# A nanobody against an ArnR1-like winged helix-turn-helix domain

The nanobody covers a largely helical surface, with adjoining loops, on an ArnR1-like winged helix-turn-helix domain-containing protein from Thermoprotei. The patch mixes hydrophobic and charged side chains.

Target sequence: MDKRSNSISIDLNVIFRILDVISDQQPHIVNEITAKAGLSKATAVKYIPLLELLGLVEIRGRKPKRVLITEKGLRIYTEMLKLYGLLGIQVP

Starting nanobody: QVQLQESGGGLVQAGGSLRLSCAASGRTLSNRPMGWYRQAPGKERELVATILKGDFTDYADSVRGRFTIARDNAKNTVYLQMNSLNPEDTAVYYCNALLRESDSGRLIFYWGQGTQVTVSS

All structures and binding effects here come from computational prediction, not from experiments. Each step alters the parent sequence, meaning the best design so far. Numbering is sequential along each chain, and residues belong to the nanobody unless marked as the target's.

## CDR2 and CDR3 along the target helices

Step 1 is L52Y/D58G/G105H. L52 rests against target Y77, D58 forms a salt bridge with target K82, and G105 grazes target R17 and K36 to G38. Predicted affinity decreases sharply. The complex cannot be placed reliably, so there are no contacts to show which substitution is responsible.

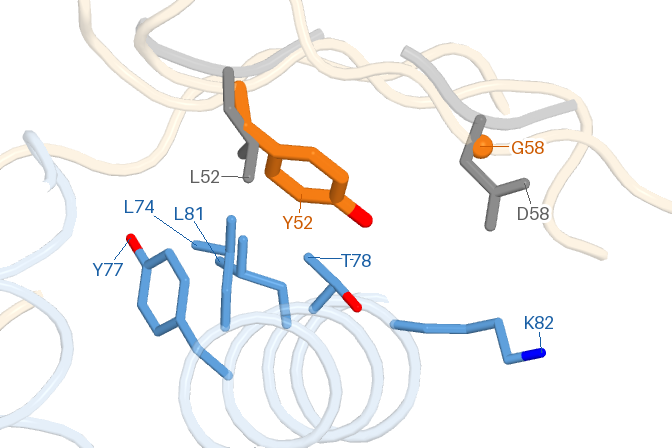
L52Y and D58G near target Y77, T78 and K82, with old side chains gray, new ones orange and target residues blue. Only one of the repeated predictions is pictured each time, with dashes for its possible hydrogen bonds; only those that persist from model to model count as bonds in the text.

In step 2, T50I/D58T/L98T, T50 starts without a consistent partner, D58 pairs with target K82, and L98 touches target F16 and L81. The variant scores level with the parent sequence and is not kept. I50 reaches target L81 and K82, but T58 loses the salt bridge and T98 retains only target L81. Gains and losses may cancel.

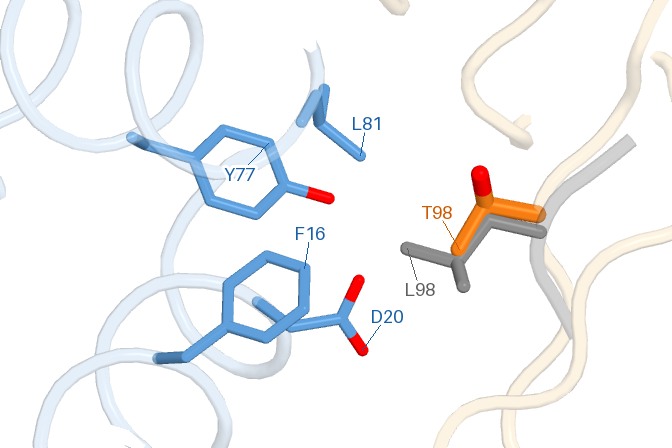
L98T among target F16, D20, Y77 and L81.

## CDR1 and CDR3 near target L81 and F16

Step 3, P33R, replaces a CDR1 proline lying against target L81. Predicted binding is weaker. Arginine keeps that contact and new ones appear elsewhere, but neighboring R32 loses its salt bridge to target D20, suggesting that the larger residue disturbs the loop.

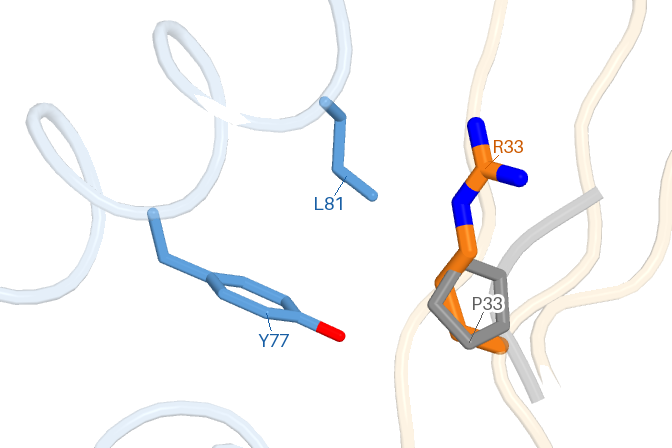
P33R beside target Y77 and L81.

Step 4 tries L107Q. This CDR3 leucine nestles among target F16, R17, D20 and V91, with a backbone hydrogen bond to the valine. The substitution is predicted to be very harmful. Glutamine still meets target F16 and R17 and hydrogen-bonds to target D20, but loses target V91. A polar bond apparently cannot replace the leucine's fit.

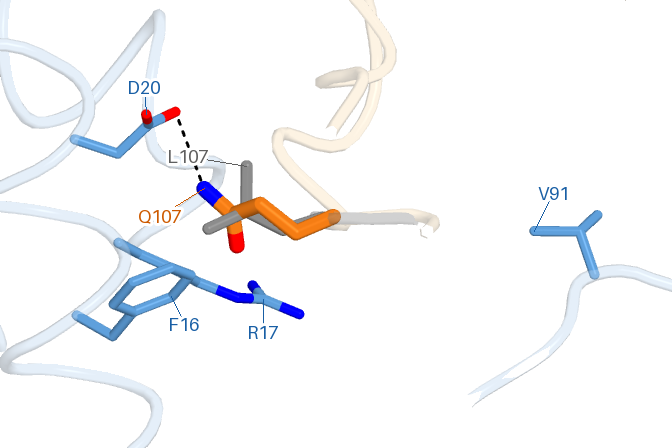
L107Q among target F16, R17, D20 and V91.

Step 5 changes the same well-surrounded leucine with L107S, and the design scores far below the parent sequence. Serine preserves the backbone bond to target V91 but none of the packing, so the side chain itself seems essential.

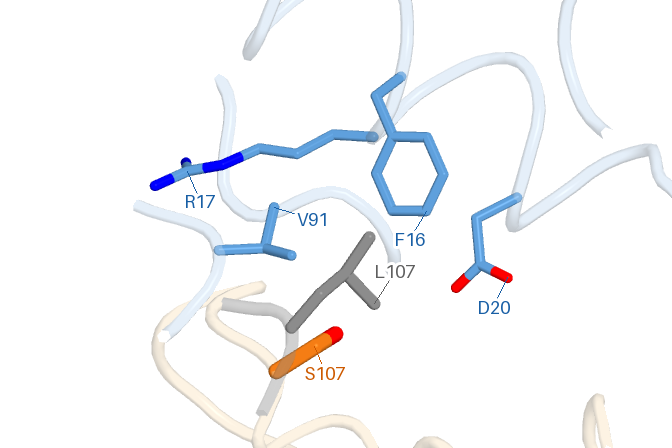
L107S with target F16, R17, D20 and V91.

## The CDR2 turn and the CDR3 strands

Step 6, K53P, replaces a lysine touching target D24. Predicted affinity increases, and P53 enters the parent sequence. The proline lies against target S23. That small shift explains little, though proline may steady the turn by restricting its backbone.

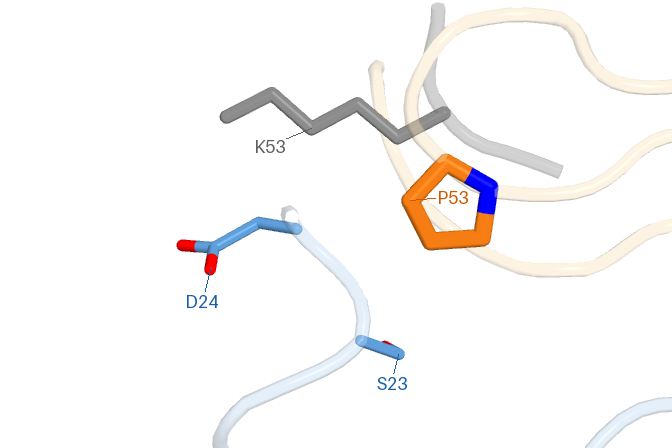
K53P next to target S23 and D24.

Step 7 is G54R, at a glycine that only brushes target Q25. Predicted binding is essentially unchanged, so glycine stays. Arginine makes fuller contact with that glutamine, which seems to add little by itself.

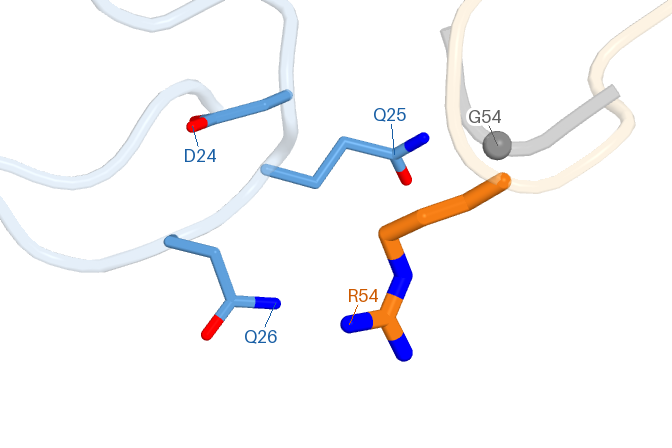
G54R near target D24, Q25 and Q26.

Step 8 combines L98Y/R100T/F109S. L98 contacts target F16 and L81, R100 pairs with target D20 and touches target V21, and F109 covers target L81, Y84 and G85. Predicted binding is much weaker, and no dependable bound arrangement emerges. Disturbing hydrophobic packing and a salt bridge together is a plausible cause, but their effects cannot be separated.

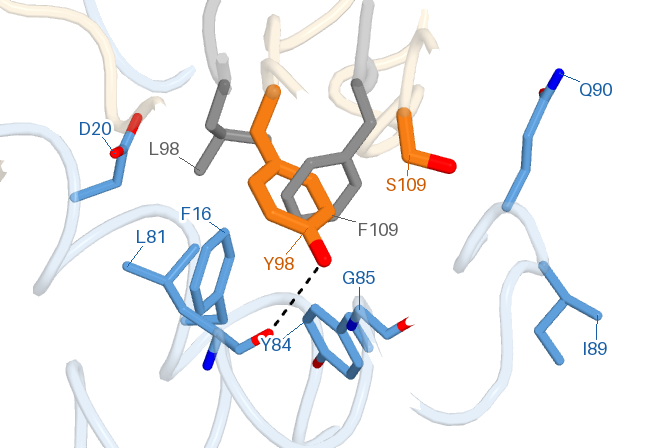
L98Y and F109S with target F16, L81, Y84 and G85.

Step 9 makes G54R/F56Y/R106G. In the parent sequence, G54 skims target Q25, F56 leans on target L74, and R106 hydrogen-bonds to target Q90. The combination is predicted to be helpful, and all three carry forward. R54 contacts target Q25 and Q26, Y56 keeps target L74, and G106 sits loosely by target V91 and P92. The P53 backbone now bonds to target Q25, while D58 trades its salt bridge for contact with target T78. Since G54R alone was neutral, the gain probably needs at least one of the other substitutions.

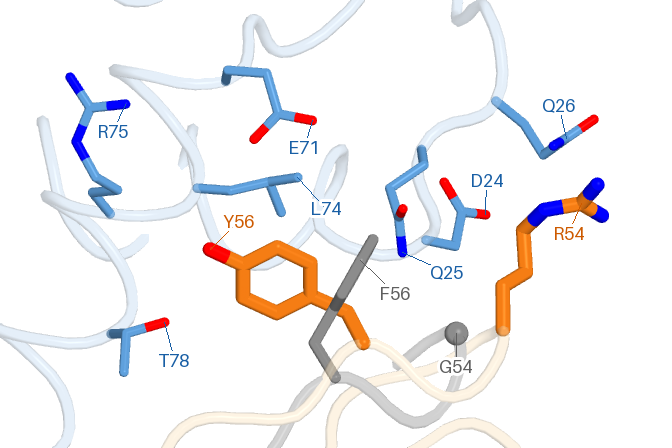
F56Y and G54R near target Q25, Q26, E71 and L74.

## CDR3 between target D20 and the C-terminal tail

Step 10, S104A/G105V/G106E, alters the loop tip. S104 and G105 lightly touch the area around target R17 and G38, while G106 grazes target V91 and P92. Predicted affinity decreases. V105 gains packing with target G38, but A104 and E106 engage little, and R100 slips off target V21. The tip may need the flexibility of glycine.

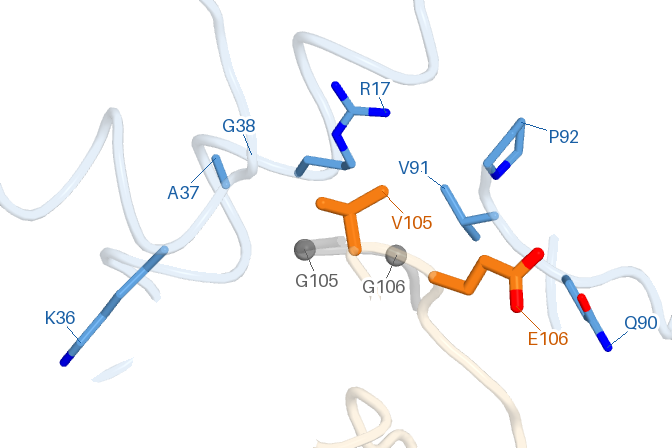
G105V and G106E near target R17, G38, Q90 and V91.

Step 11 is L98Y/G106I/L107M. L98 sits on target F16 and L81, G106 is loosely engaged, and L107 spans target F16, R17, D20 and V91. The result scores far below the parent sequence. Y98 keeps its partners, but I106 finds none, M107 loses almost everything, and R100 loses its salt bridge to target D20. Either leucine replacement could be costly.

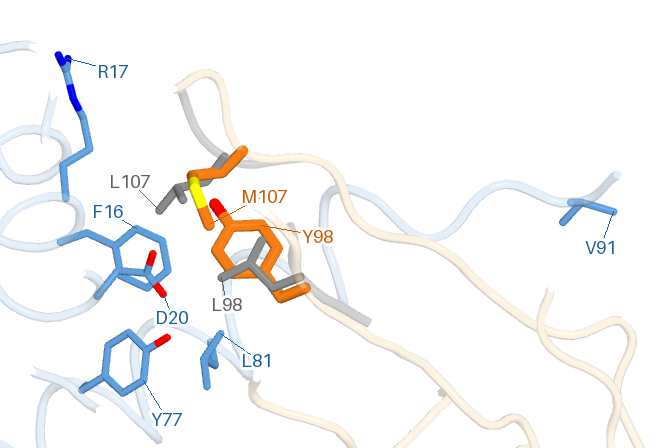
L107M and L98Y among target F16, D20, L81 and V91.

Step 12, I108E, changes a residue resting on target Q90. It is predicted to be harmless but brings no gain, and is not kept. Glutamate retains the contact and adds a hydrogen bond there, perhaps offset by L107 losing its packing against target V91.

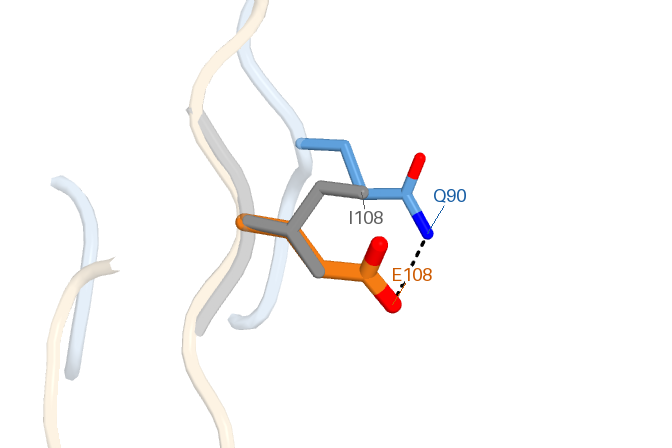
I108E beside target Q90.

Step 13 applies R100S/G105I/G106I. R100 bridges to target D20 and lies along target V21 and K36, while both glycines make only glancing contacts. Predicted binding weakens. I105 reaches target R17 and G38, and I106 meets target Q90, but S100 is disengaged. The added packing apparently fails to offset the loss of the arginine, of loop flexibility, or of both.

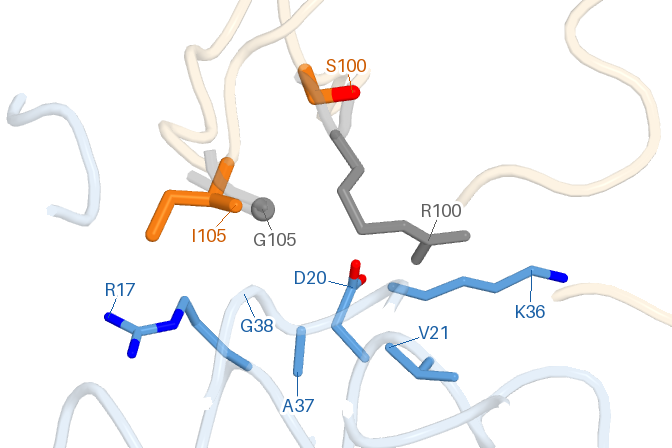
G105I and R100S with target R17, D20, V21 and G38.

Step 14 makes L98F alone, at the leucine facing target F16 and L81. Predicted affinity decreases greatly. Phenylalanine touches the same residues, yet R100 leaves target D20 and V21 and bonds to the backbone of target K36. The same shift accompanies Y98 in step 11, suggesting that an aromatic ring here displaces the nearby salt bridge.

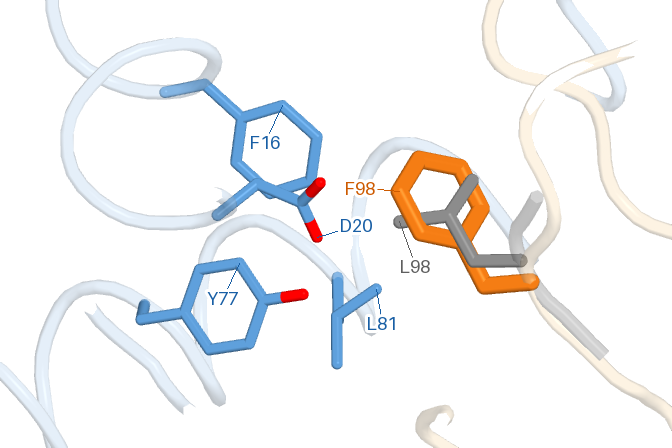
L98F among target F16, D20, Y77 and L81.

## Around target T78 and D20

Step 15 is D58V/L99V/I108E. D58 now touches target T78 and lies near the similarly charged target E79, L99 has no regular partner, and I108 meets target Q90. Predicted binding is stronger, and this becomes the parent sequence. V58 and E108 keep the packing, V99 stays uninvolved, and L52 and Y56 both gain contact with target T78. Relieving charge repulsion at position 58 is a reasonable explanation, particularly as I108E alone was neutral, but no variant isolates D58V.

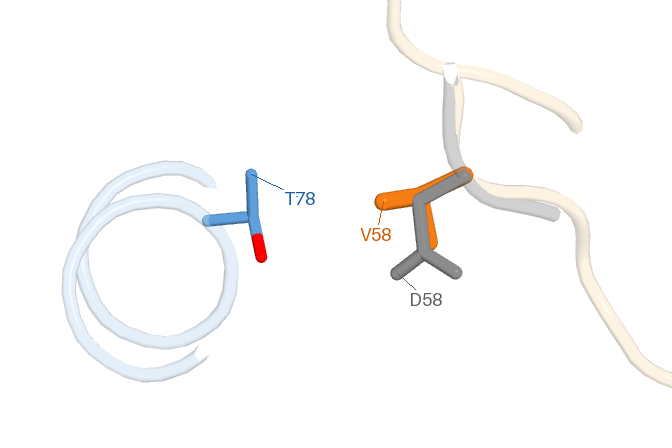
D58V against target T78.

Step 16, R32Y, replaces the CDR1 arginine paired with target D20. It is predicted to be very harmful. Tyrosine makes no lasting contact, and P33 loses target Y77. The positive charge probably helps anchor this loop.

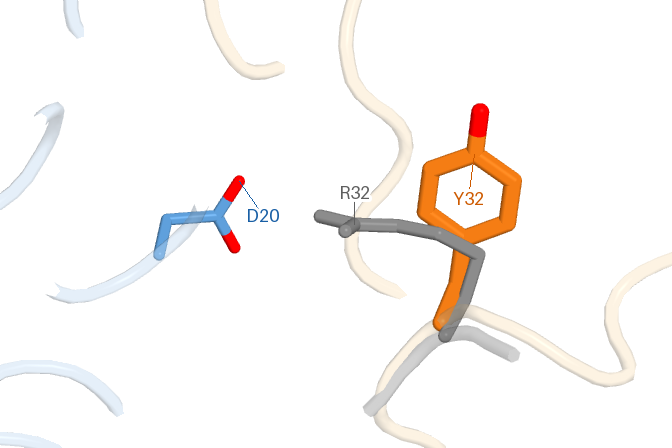
R32Y near target D20.

Step 17 introduces P33S/G105L/L107F. P33 contacts target Y77 and L81, G105 skims the surface around target R17, and L107 holds target F16, R17 and D20 plus its backbone bond to target V91. Predicted binding is far weaker. S33 hydrogen-bonds to target Y77 and the L105 backbone to target R17, but F107 loses target D20 and V91. A poor fit at 107 would agree with earlier steps, although the other substitutions may contribute.

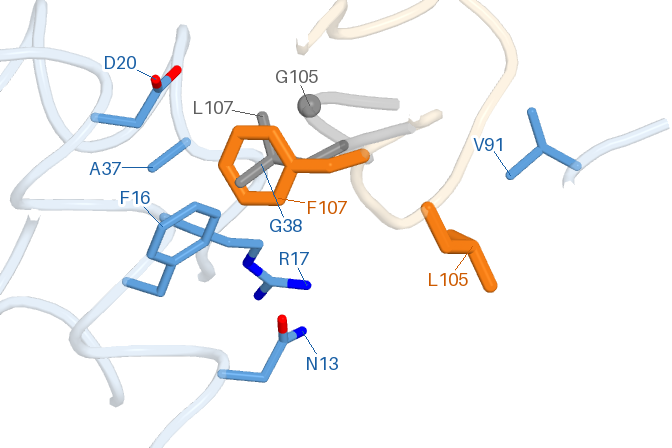
L107F and G105L near target F16, R17, D20 and V91.

Step 18, R100N, shortens the arginine that pairs with target D20 and touches target V21, close to the positive target K36. The variant scores below the parent sequence. Asparagine hardly reaches the aspartate, so the salt bridge and packing seem to outweigh any repulsion from the lysine.

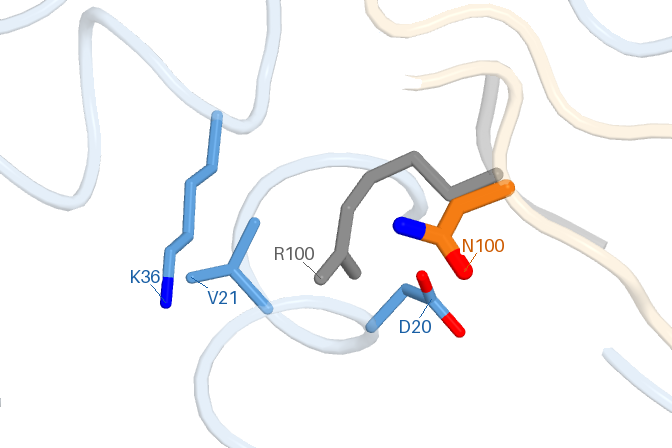
R100N with target D20, V21 and K36.

## The whole interface

The best design comes from step 15 and carries K53P/G54R/F56Y/D58V/L99V/R106G/I108E. Its predicted binding is much stronger than that of the starting nanobody, and its interface is modelled with confidence.

Final sequence: QVQLQESGGGLVQAGGSLRLSCAASGRTLSNRPMGWYRQAPGKERELVATILPRDYTVYADSVRGRFTIARDNAKNTVYLQMNSLNPEDTAVYYCNALVRESDSGGLEFYWGQGTQVTVSS

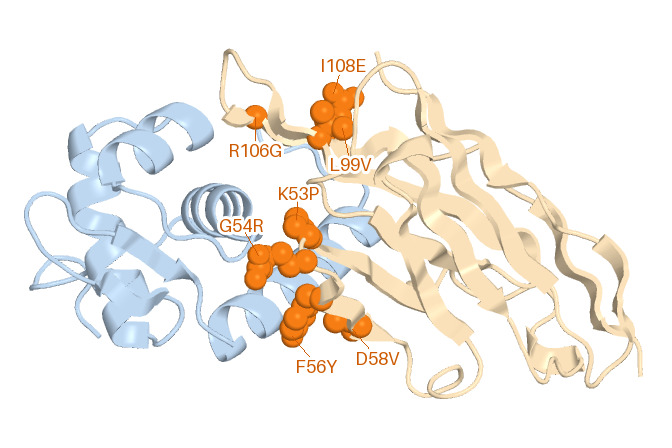
The final complex, with the target pale blue, the nanobody pale orange and side chains that differ from the start as orange spheres.

The predictions favor arginines at 32 and 100, both paired with target D20, and leucines at 98 and 107 against target F16. L107 combines side-chain packing with a backbone bond to target V91. P33 and F109 cover the helix around target L81, although F109 is never tested alone.

In CDR2, the predictions favor proline at 53. The best design also places the uncharged Y56 and V58 against target T78, with Y56 hydrogen-bonding to target E71, but their support comes only from combined substitutions. Position 54 accepts glycine or arginine, and position 108 isoleucine or glutamate.

The predictions argue against aromatic rings at 98, polar residues at 107, arginine at 33, and removing either arginine from target D20. Less certainly, they also disfavor bulky replacements for the glycines at the CDR3 tip, even when these add contacts.